Reading an antibody interface on YjbC, one replacement at a time

The target is putative acetyltransferase YjbC, from Bacillota.

Target sequence: MQFKRITSKKDIYFDKLMEIYNYSFPEFERRTLNDQIEVLKNKNYKCTIVYEDNILIGIILYWEFENYKYIEHLAINKDFRGQSYGSKILKDFCSDNKIIILEIDPPIDEISIKRLNFYERLGFIMQEFDHIHPPYRKIYKGHKLKIMSFKRELLKKEYDKFNKFLEYEIMKYSECNN

Starting antibody Fv, with H: and L: marking the heavy and light chains and each chain numbered sequentially from its first residue: VH: EVKLLESGPGLVQPSQTLSLTCTVSGFSLTGRRPSWVRQPPGKGLEWIAAILSDGSTYYNSALKSRLSINRDTSKSQVFLKMNSLQTEDTAIYFCTRLNPLKMMEYWGPGTMVTVSS VL: DIQMTQSPPSLSASLGDKVTITCQASQDIKMFLAWYQQKPGKAPRQLIRYAILPGLGTPSRFSGSGSGRDFSFSISNVASEDIASYYCLQNNKGWTFGAGTKLEIK

Folding the sequences together gives this model.
Amino acid sequence: MQFKRITSKKDIYFDKLMEIYNYSFPEFERRTLNDQIEVLKNKNYKCTIVYEDNILIGIILYWEFENYKYIEHLAINKDFRGQSYGSKILKDFCSDNKIIILEIDPPIDEISIKRLNFYERLGFIMQEFDHIHPPYRKIYKGHKLKIMSFKRELLKKEYDKFNKFLEYEIMKYSECNN
Amino acid sequence: EVKLLESGPGLVQPSQTLSLTCTVSGFSLTGRRPSWVRQPPGKGLEWIAAILSDGSTYYNSALKSRLSINRDTSKSQVFLKMNSLQTEDTAIYFCTRLNPLKMMEYWGPGTMVTVSS
Amino acid sequence: DIQMTQSPPSLSASLGDKVTITCQASQDIKMFLAWYQQKPGKAPRQLIRYAILPGLGTPSRFSGSGSGRDFSFSISNVASEDIASYYCLQNNKGWTFGAGTKLEIK
Repeated sequence: MQFKRITSKKDIYFDKLMEIYNYSFPEFERRTLNDQIEVLKNKNYKCTIVYEDNILIGIILYWEFENYKYIEHLAINKDFRGQSYGSKILKDFCSDNKIIILEIDPPIDEISIKRLNFYERLGFIMQEFDHIHPPYRKIYKGHKLKIMSFKRELLKKEYDKFNKFLEYEIMKYSECNN
Repeated sequence: EVKLLESGPGLVQPSQTLSLTCTVSGFSLTGRRPSWVRQPPGKGLEWIAAILSDGSTYYNSALKSRLSINRDTSKSQVFLKMNSLQTEDTAIYFCTRLNPLKMMEYWGPGTMVTVSS
Repeated sequence: DIQMTQSPPSLSASLGDKVTITCQASQDIKMFLAWYQQKPGKAPRQLIRYAILPGLGTPSRFSGSGSGRDFSFSISNVASEDIASYYCLQNNKGWTFGAGTKLEIK
């Protein structure tokens, strides 16, 4: 399985990446096209395609700063869903010693509880922070999510550093901060 | 490895104050949620107290006026104090750790407390 | 306060049987329910969390189902090591245990 970073809209894979991005996430979880093009310029943003044998398997859009990796978006090409590619990508991605963070919906119903279980089986641990992800678009409000971290729990100061980076560096690429 | 270990006086007299200690290892108490559960002989489990991650404390409403839960994170210790003991307070007292959704995932082996004159 | 009505209070089964224990909450607790096994003289062990998920090291013959106010816990292929008391616990508002179910093997 191979990972390739996309750094501009001129990349031959940009359109295919945007297709997967657009059908995989609801509008309130997505940047506008213009904001997504602009965020590619940020050195900390790793807009990454995953492929095998010249076949696009999925996308992992993540941020790397200091010793942190934050998975903002992870999606599998709809033609390859249900074949454990999500877990294969995450096993590869989580093979270093960095603080690895992702967000899930609060586990209050069967679907969200099964998603919690999926990440826990991979080694993620749900954290107890009152976390709100800021909105990407002016018409939406921020929404409550749960933080998960790979194989370790986070100190409050570690969460605060991540959340500050989210608010000031990541979410400056949103309609709310343009 | 996550471990919790209760210690206490064993035998106490009615009207006295119970003091229990839970010593934890394999994790930091900072940002965690210790809890106490008791079980009278031959009877069911009863939750009695918890500290949440923000340091706020919660007590079983039937016991609230007699209870105090505290922690010393630097010593990896959680404390339970119960005033005005009666014979019906005789129980095994368990220290537990709650997960972020307040499920009791880890349990100590418990310590027996007998309240008898 | 939320009350939990657990039934039956005791249950006798043969090896290989399937048994079911129920808990009913006095109000909606969504899926904030766990099931615990307590063997004589031992601390409780979480078998099911969030009503439906196995806990750490939970054998596959243990299962949970339900949501809202009505919950079930089942043991398929009952074995001699399953002799224990079983408790539900709600944690939607405070913490309330069911009264327990004692399982005996023949």

All structures here are computed, and so are all outcomes: each binding change reflects how a structure prediction model scored that variant's interface, not a measurement.

The first variant carried H:P100->L, in the third CDR loop of the heavy chain, and was compared with the starting design as the running best. It was predicted to bind more weakly, so the start stayed in place. P100 had rested against target M126 and E128, while the model could not settle on a position for L100. A likely reason is size: leucine is bulkier and more flexible than proline, and this spot may suit a compact, rigid residue.

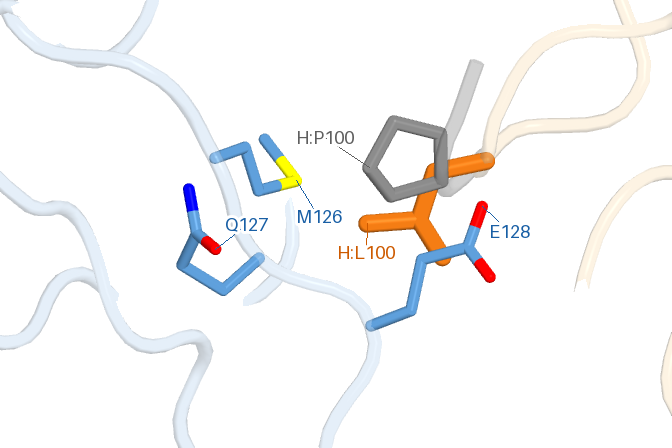
Close-up of H:P100->L, with the old side chain in gray, the new one in orange and target residues M126, Q127 and E128 in blue. Here and below, any dashes link polar atoms that lie close in one sampled model; the text follows the consensus of the predictions, so the two can differ.

Next came L:F32->L, in the first CDR loop of the light chain. The predicted effect was positive, and L32 was carried forward. F32 had sat against target I108, whereas L32 made only a slight contact with target P107. L:Y50 now reached P107 as well, perhaps because the smaller leucine left it room. However, H:R33 lost its packing against target E128 and H:L101 lost M126, so the contacts explain the gain only in part.

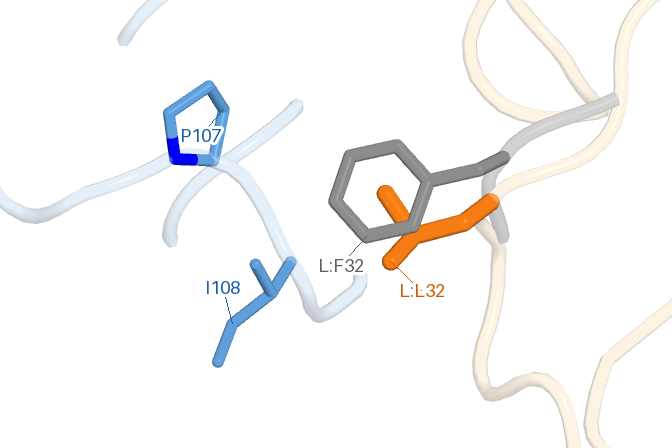
Close-up of L:F32->L, with target residues P107 and I108.

The following variant combined H:P100->F with H:L101->F, two neighbors in the third heavy-chain loop. It was predicted to bind much more weakly than the running best, which was kept. P100 had been in contact with target M126 and E128, and L101 with P107. Neither phenylalanine could be placed with confidence. Two large, stiff aromatic rings side by side were probably too much for this part of the surface, though the pair does not show which one did more harm.

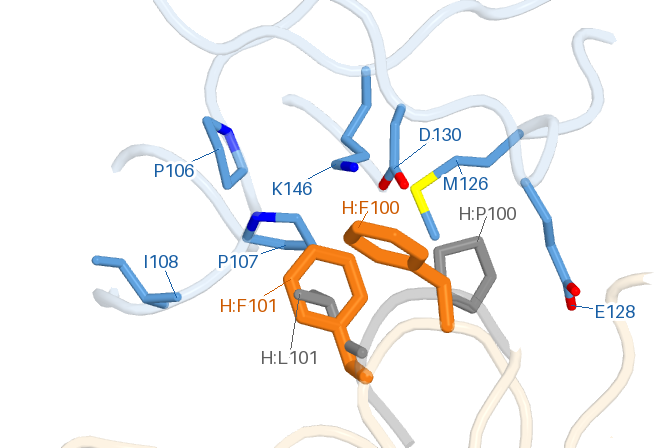
Close-up of H:P100->F and H:L101->F, with target residues P106, P107, I108, M126, E128, D130 and K146.

L:K30->L was tried next, in the first light-chain loop. This variant was predicted to bind more tightly and became the running best. K30 had made only slight contact with target I108; L30 lay firmly against it, and L:L32 joined it there. On the heavy chain, the side chain of H:R33 gained a hydrogen bond to the backbone of target E128. The likely reason is polarity: an uncharged, nonpolar leucine is a better neighbor for isoleucine than a charged lysine.

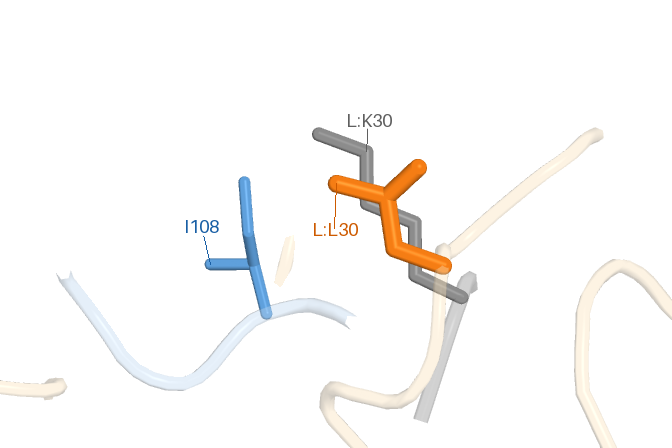
Close-up of L:K30->L, with target residue I108.

Then L:Y50->H and L:I52->R were made together, in the second light-chain loop. The predicted effect was strongly negative, and neither was kept. Y50 had covered target P107, I113 and L116, while I52 had touched I113. Neither H50 nor R52 found a confident position. Both replacements are more polar than what they replaced, which probably suits these mostly nonpolar target residues poorly, but their separate shares cannot be told apart here.

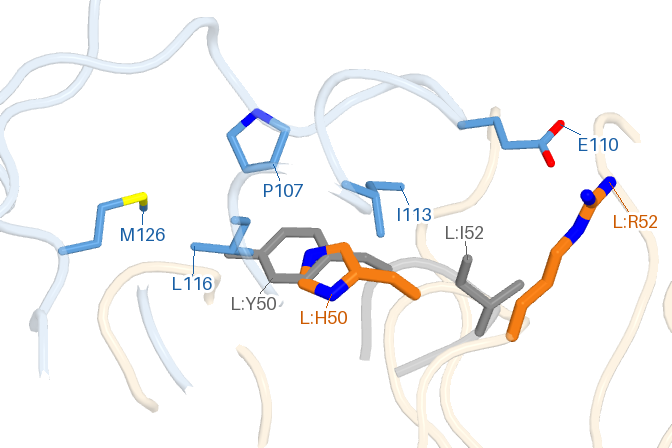
Close-up of L:Y50->H and L:I52->R, with target residues P107, E110, I113, L116 and M126.

Another pair followed: H:G31->L in the first heavy-chain loop and H:S53->T in the second. Together they were predicted to bind more tightly, and both were carried forward. G31 had only grazed target E128, whereas L31 settled against E153 and L155. S53 had hydrogen-bonded to target D130, and T53 had no steady contact. Nearby, the side chain of H:R32 gained a hydrogen bond to the backbone of M126, H:R33 packed against E128 again but lost its hydrogen bond to that residue's backbone, and H:P100 reached Q127. Leucine may have helped by offering a nonpolar side chain where glycine has none, yet the two replacements were never tested apart.

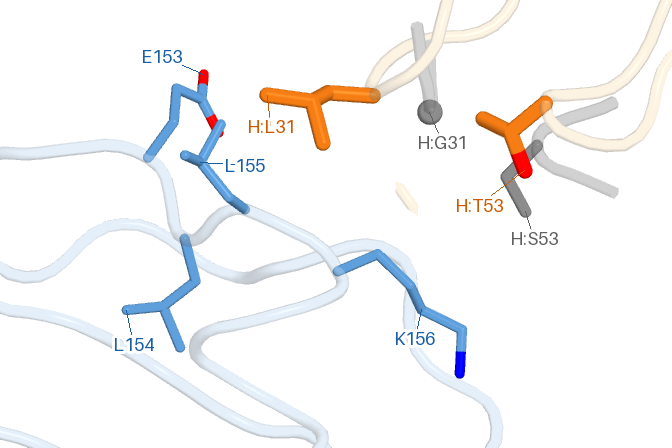
Close-up of H:G31->L and H:S53->T, with the old binder laid onto the new pose and target residues E153, L154, L155 and K156.

H:N99->D, in the third heavy-chain loop, was the next replacement. It was predicted to bind more weakly and was set aside. N99 had lightly touched target M126 and E128; D99 kept only a slight contact with E128, and H:R32 no longer packed against that glutamate. Charge offers a plausible reason, since the replacement placed a negative aspartate near a negative glutamate.

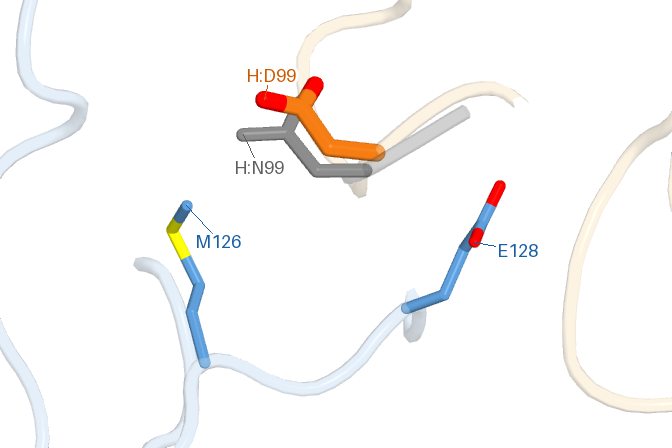
Close-up of H:N99->D, with target residues M126 and E128.

In the same loop, H:M103->L was tried. The predicted effect was negative, and M103 was retained. This residue had no steady contact with the target before or after the replacement. The one recorded loss was on the other chain, where L:Y50 no longer packed against target P107. Any effect must therefore be indirect, and the contacts do not say how it arose.

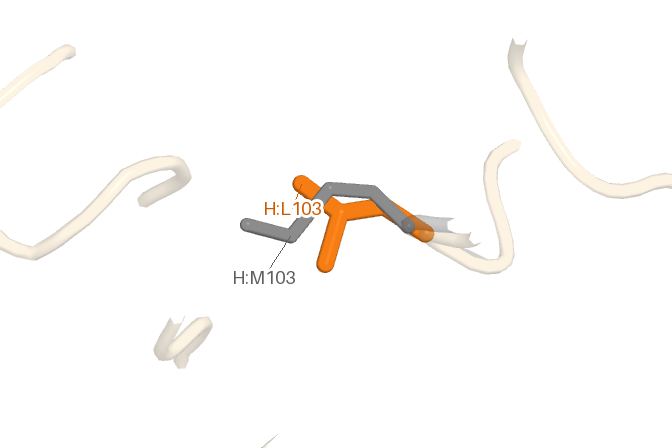
Close-up of H:M103->L, with no target residue close enough to be drawn.

L:K93->E reversed a charge in the third light-chain loop. Predicted binding was essentially unchanged, and the running best stayed as it was. Neither K93 nor E93 had a steady contact with the target, so the swap probably mattered little because it happened away from the interface.

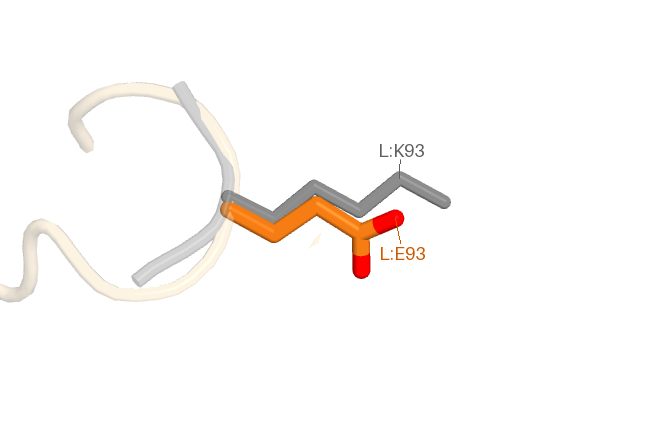
Close-up of L:K93->E, with no target residue close enough to be drawn.

L:Y50->R returned to the second light-chain loop, this time alone. It was predicted to bind more weakly, so Y50 stayed. The tyrosine had packed against target P107, I113 and L116. R50 still packed against I113, and its side chain hydrogen-bonded to the backbone of P107, but L116 was lost. On the heavy chain, H:R32 lost its hydrogen bond to the backbone of M126, and H:L101 lost K146. One new hydrogen bond apparently did not make up for a broad aromatic ring on a largely nonpolar patch.

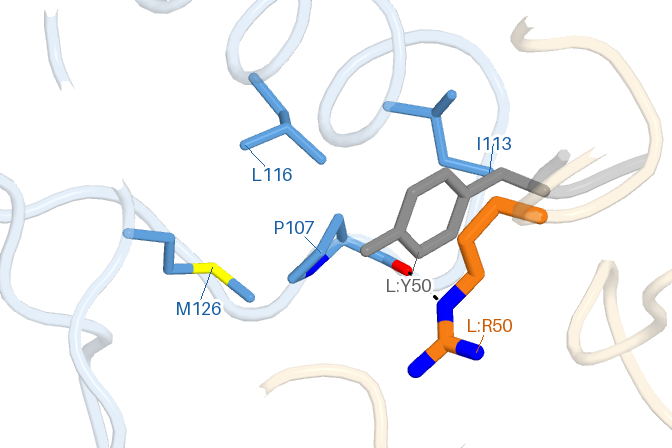
Close-up of L:Y50->R, with target residues P107, I113, L116 and M126.

The next variant carried H:L98->F, at the start of the third heavy-chain loop. Against the running best, its predicted binding was far weaker, and it was dropped. L98 had only brushed target E128, and F98 had no steady contact, but the whole pose shifted. H:R32 lost its salt bridge and packing with E128 and its hydrogen bond to the backbone of M126. In the new pose H:R33 formed a salt bridge with E153, and H:L101 moved onto L116 and E120. The larger aromatic ring may not have fitted where leucine did.

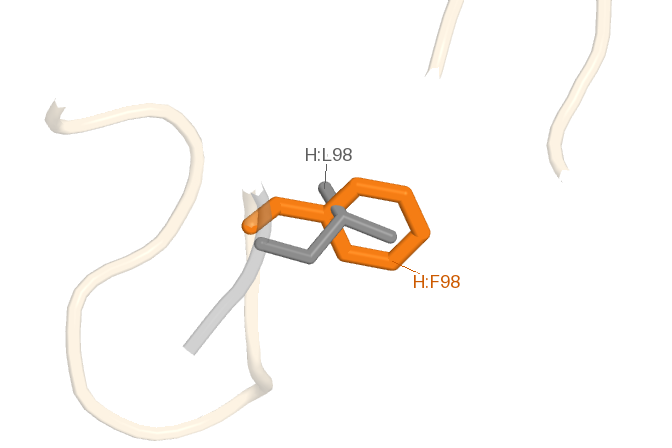
Close-up of H:L98->F, with the old binder laid onto the new pose and no target residue close enough to be drawn.

H:P100->K and H:L101->V were then combined. The predicted effect was strongly negative, and the running best was unchanged. P100 had packed against target M126, Q127 and E128, but K100 only grazed E120 and I125. L101 had covered P107, M126 and K146, while V101 sat against E120. The pose shifted again: H:R32 lost the same contacts with E128 and M126 as in the previous variant. New salt bridges from H:R33 to E153 and from H:K102 to E128, plus a backbone-to-backbone hydrogen bond between L:M31 and P107, did not compensate. Lysine is larger and charged, and valine is shorter than leucine; either could have contributed.

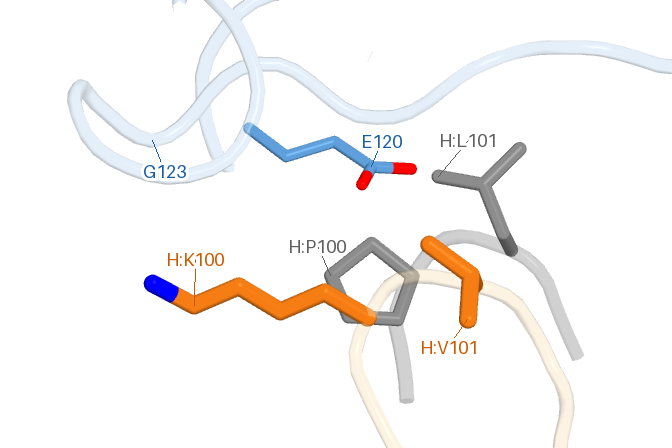
Close-up of H:P100->K and H:L101->V, with the old binder laid onto the new pose and target residues E120 and G123.

L:L53->M was a mild replacement on paper, one nonpolar side chain for another in the second light-chain loop. Even so, it was predicted to bind much more weakly, and L53 was kept. M53 held the same target residues as before, I113 and N117. The losses lay elsewhere: H:L101 let go of K146, and L:Y50 let go of P107. These changes hardly account for so large a drop, which remains mostly unexplained.

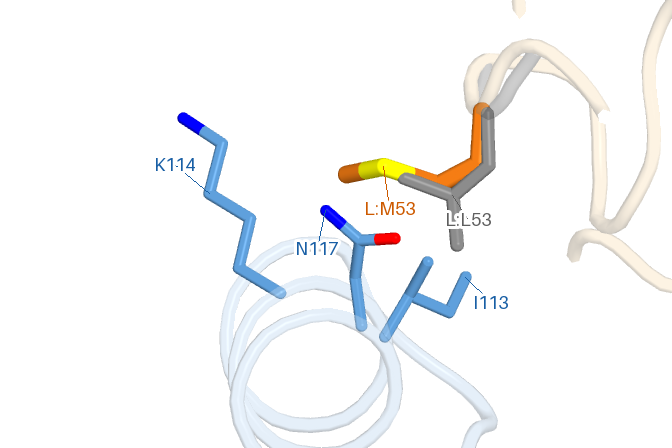
Close-up of L:L53->M, with target residues I113, K114 and N117.

The same position was then given a charge, with L:L53->R. This variant too was predicted to bind far more weakly and was not kept. Where L53 had packed against target I113 and N117, R53 had no confident position. A long, charged side chain is probably a poor substitute for leucine beside I113.

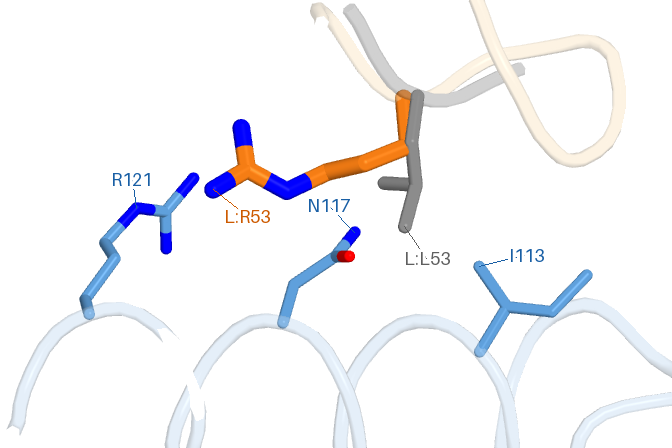
Close-up of L:L53->R, with target residues I113, N117 and R121.

H:L101->M changed position 101 on its own. The predicted effect was positive, and M101 joined the running best. L101 had packed against target P107, M126 and K146; M101 kept all of these and added P106. The backbone of H:P100 also gained a hydrogen bond to K146. Methionine is nonpolar like leucine but longer, which may explain the extra reach.

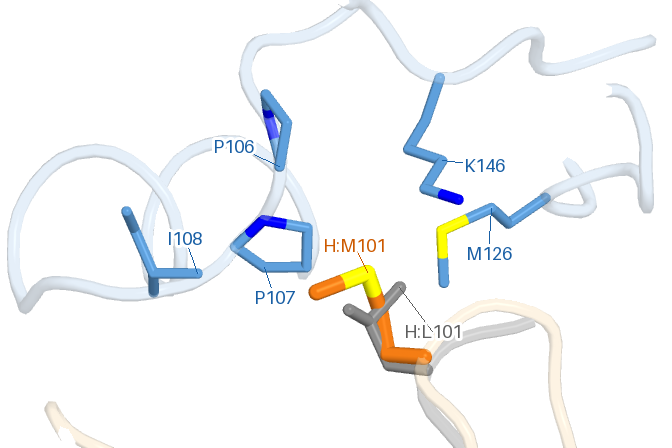
Close-up of H:L101->M, with target residues P106, P107, I108, M126 and K146.

That variant was the overall best, and it was predicted to bind far more tightly than the start. It combined L:F32->L, L:K30->L, H:G31->L, H:S53->T and H:L101->M.

Final design: VH: EVKLLESGPGLVQPSQTLSLTCTVSGFSLTLRRPSWVRQPPGKGLEWIAAILTDGSTYYNSALKSRLSINRDTSKSQVFLKMNSLQTEDTAIYFCTRLNPMKMMEYWGPGTMVTVSS VL: DIQMTQSPPSLSASLGDKVTITCQASQDILMLLAWYQQKPGKAPRQLIRYAILPGLGTPSRFSGSGSGRDFSFSISNVASEDIASYYCLQNNKGWTFGAGTKLEIK

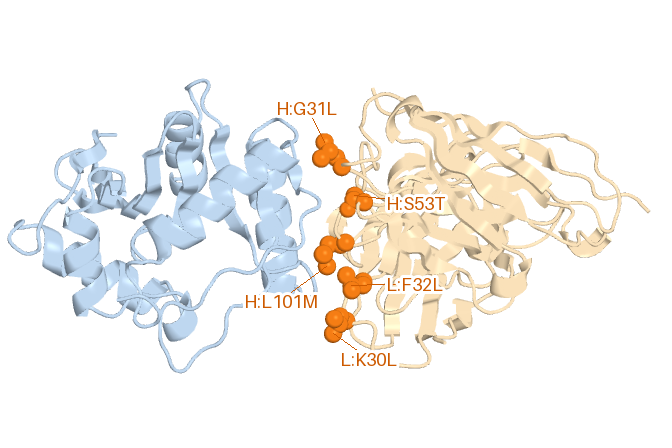
The whole final complex, with the target in pale blue, the binder in pale orange and the side chains that differ from the start as orange spheres.

The predictions favored a binder that meets this target in two ways. On the acidic side, H:R32 formed salt bridges with target E128 and E153, and H:R33 formed one with E128, while L:R49 paired with E120. None of these arginines was varied, so their importance is inferred from contacts alone. Adding a negative charge nearby, at H:99, was unfavorable.

On the nonpolar side, leucines at L:30 and L:32 suited the area around I108. Tyrosine was favored at L:50, and leucine at L:53, where even methionine did poorly. Isoleucine at L:52 was replaced only alongside Y50, so its own weight is uncertain.

In the third heavy-chain loop, the predictions favored keeping compact proline at H:100 and leucine at H:98, with long, nonpolar methionine at H:101. Phenylalanine and valine at H:101 were tried only with changes at H:100, so the case against them is weaker. The gain from H:L31 and H:T53 belongs to the pair. In general, the predictions advise against bulky rings in that heavy-chain loop and against polar or charged replacements on the nonpolar light-chain patch.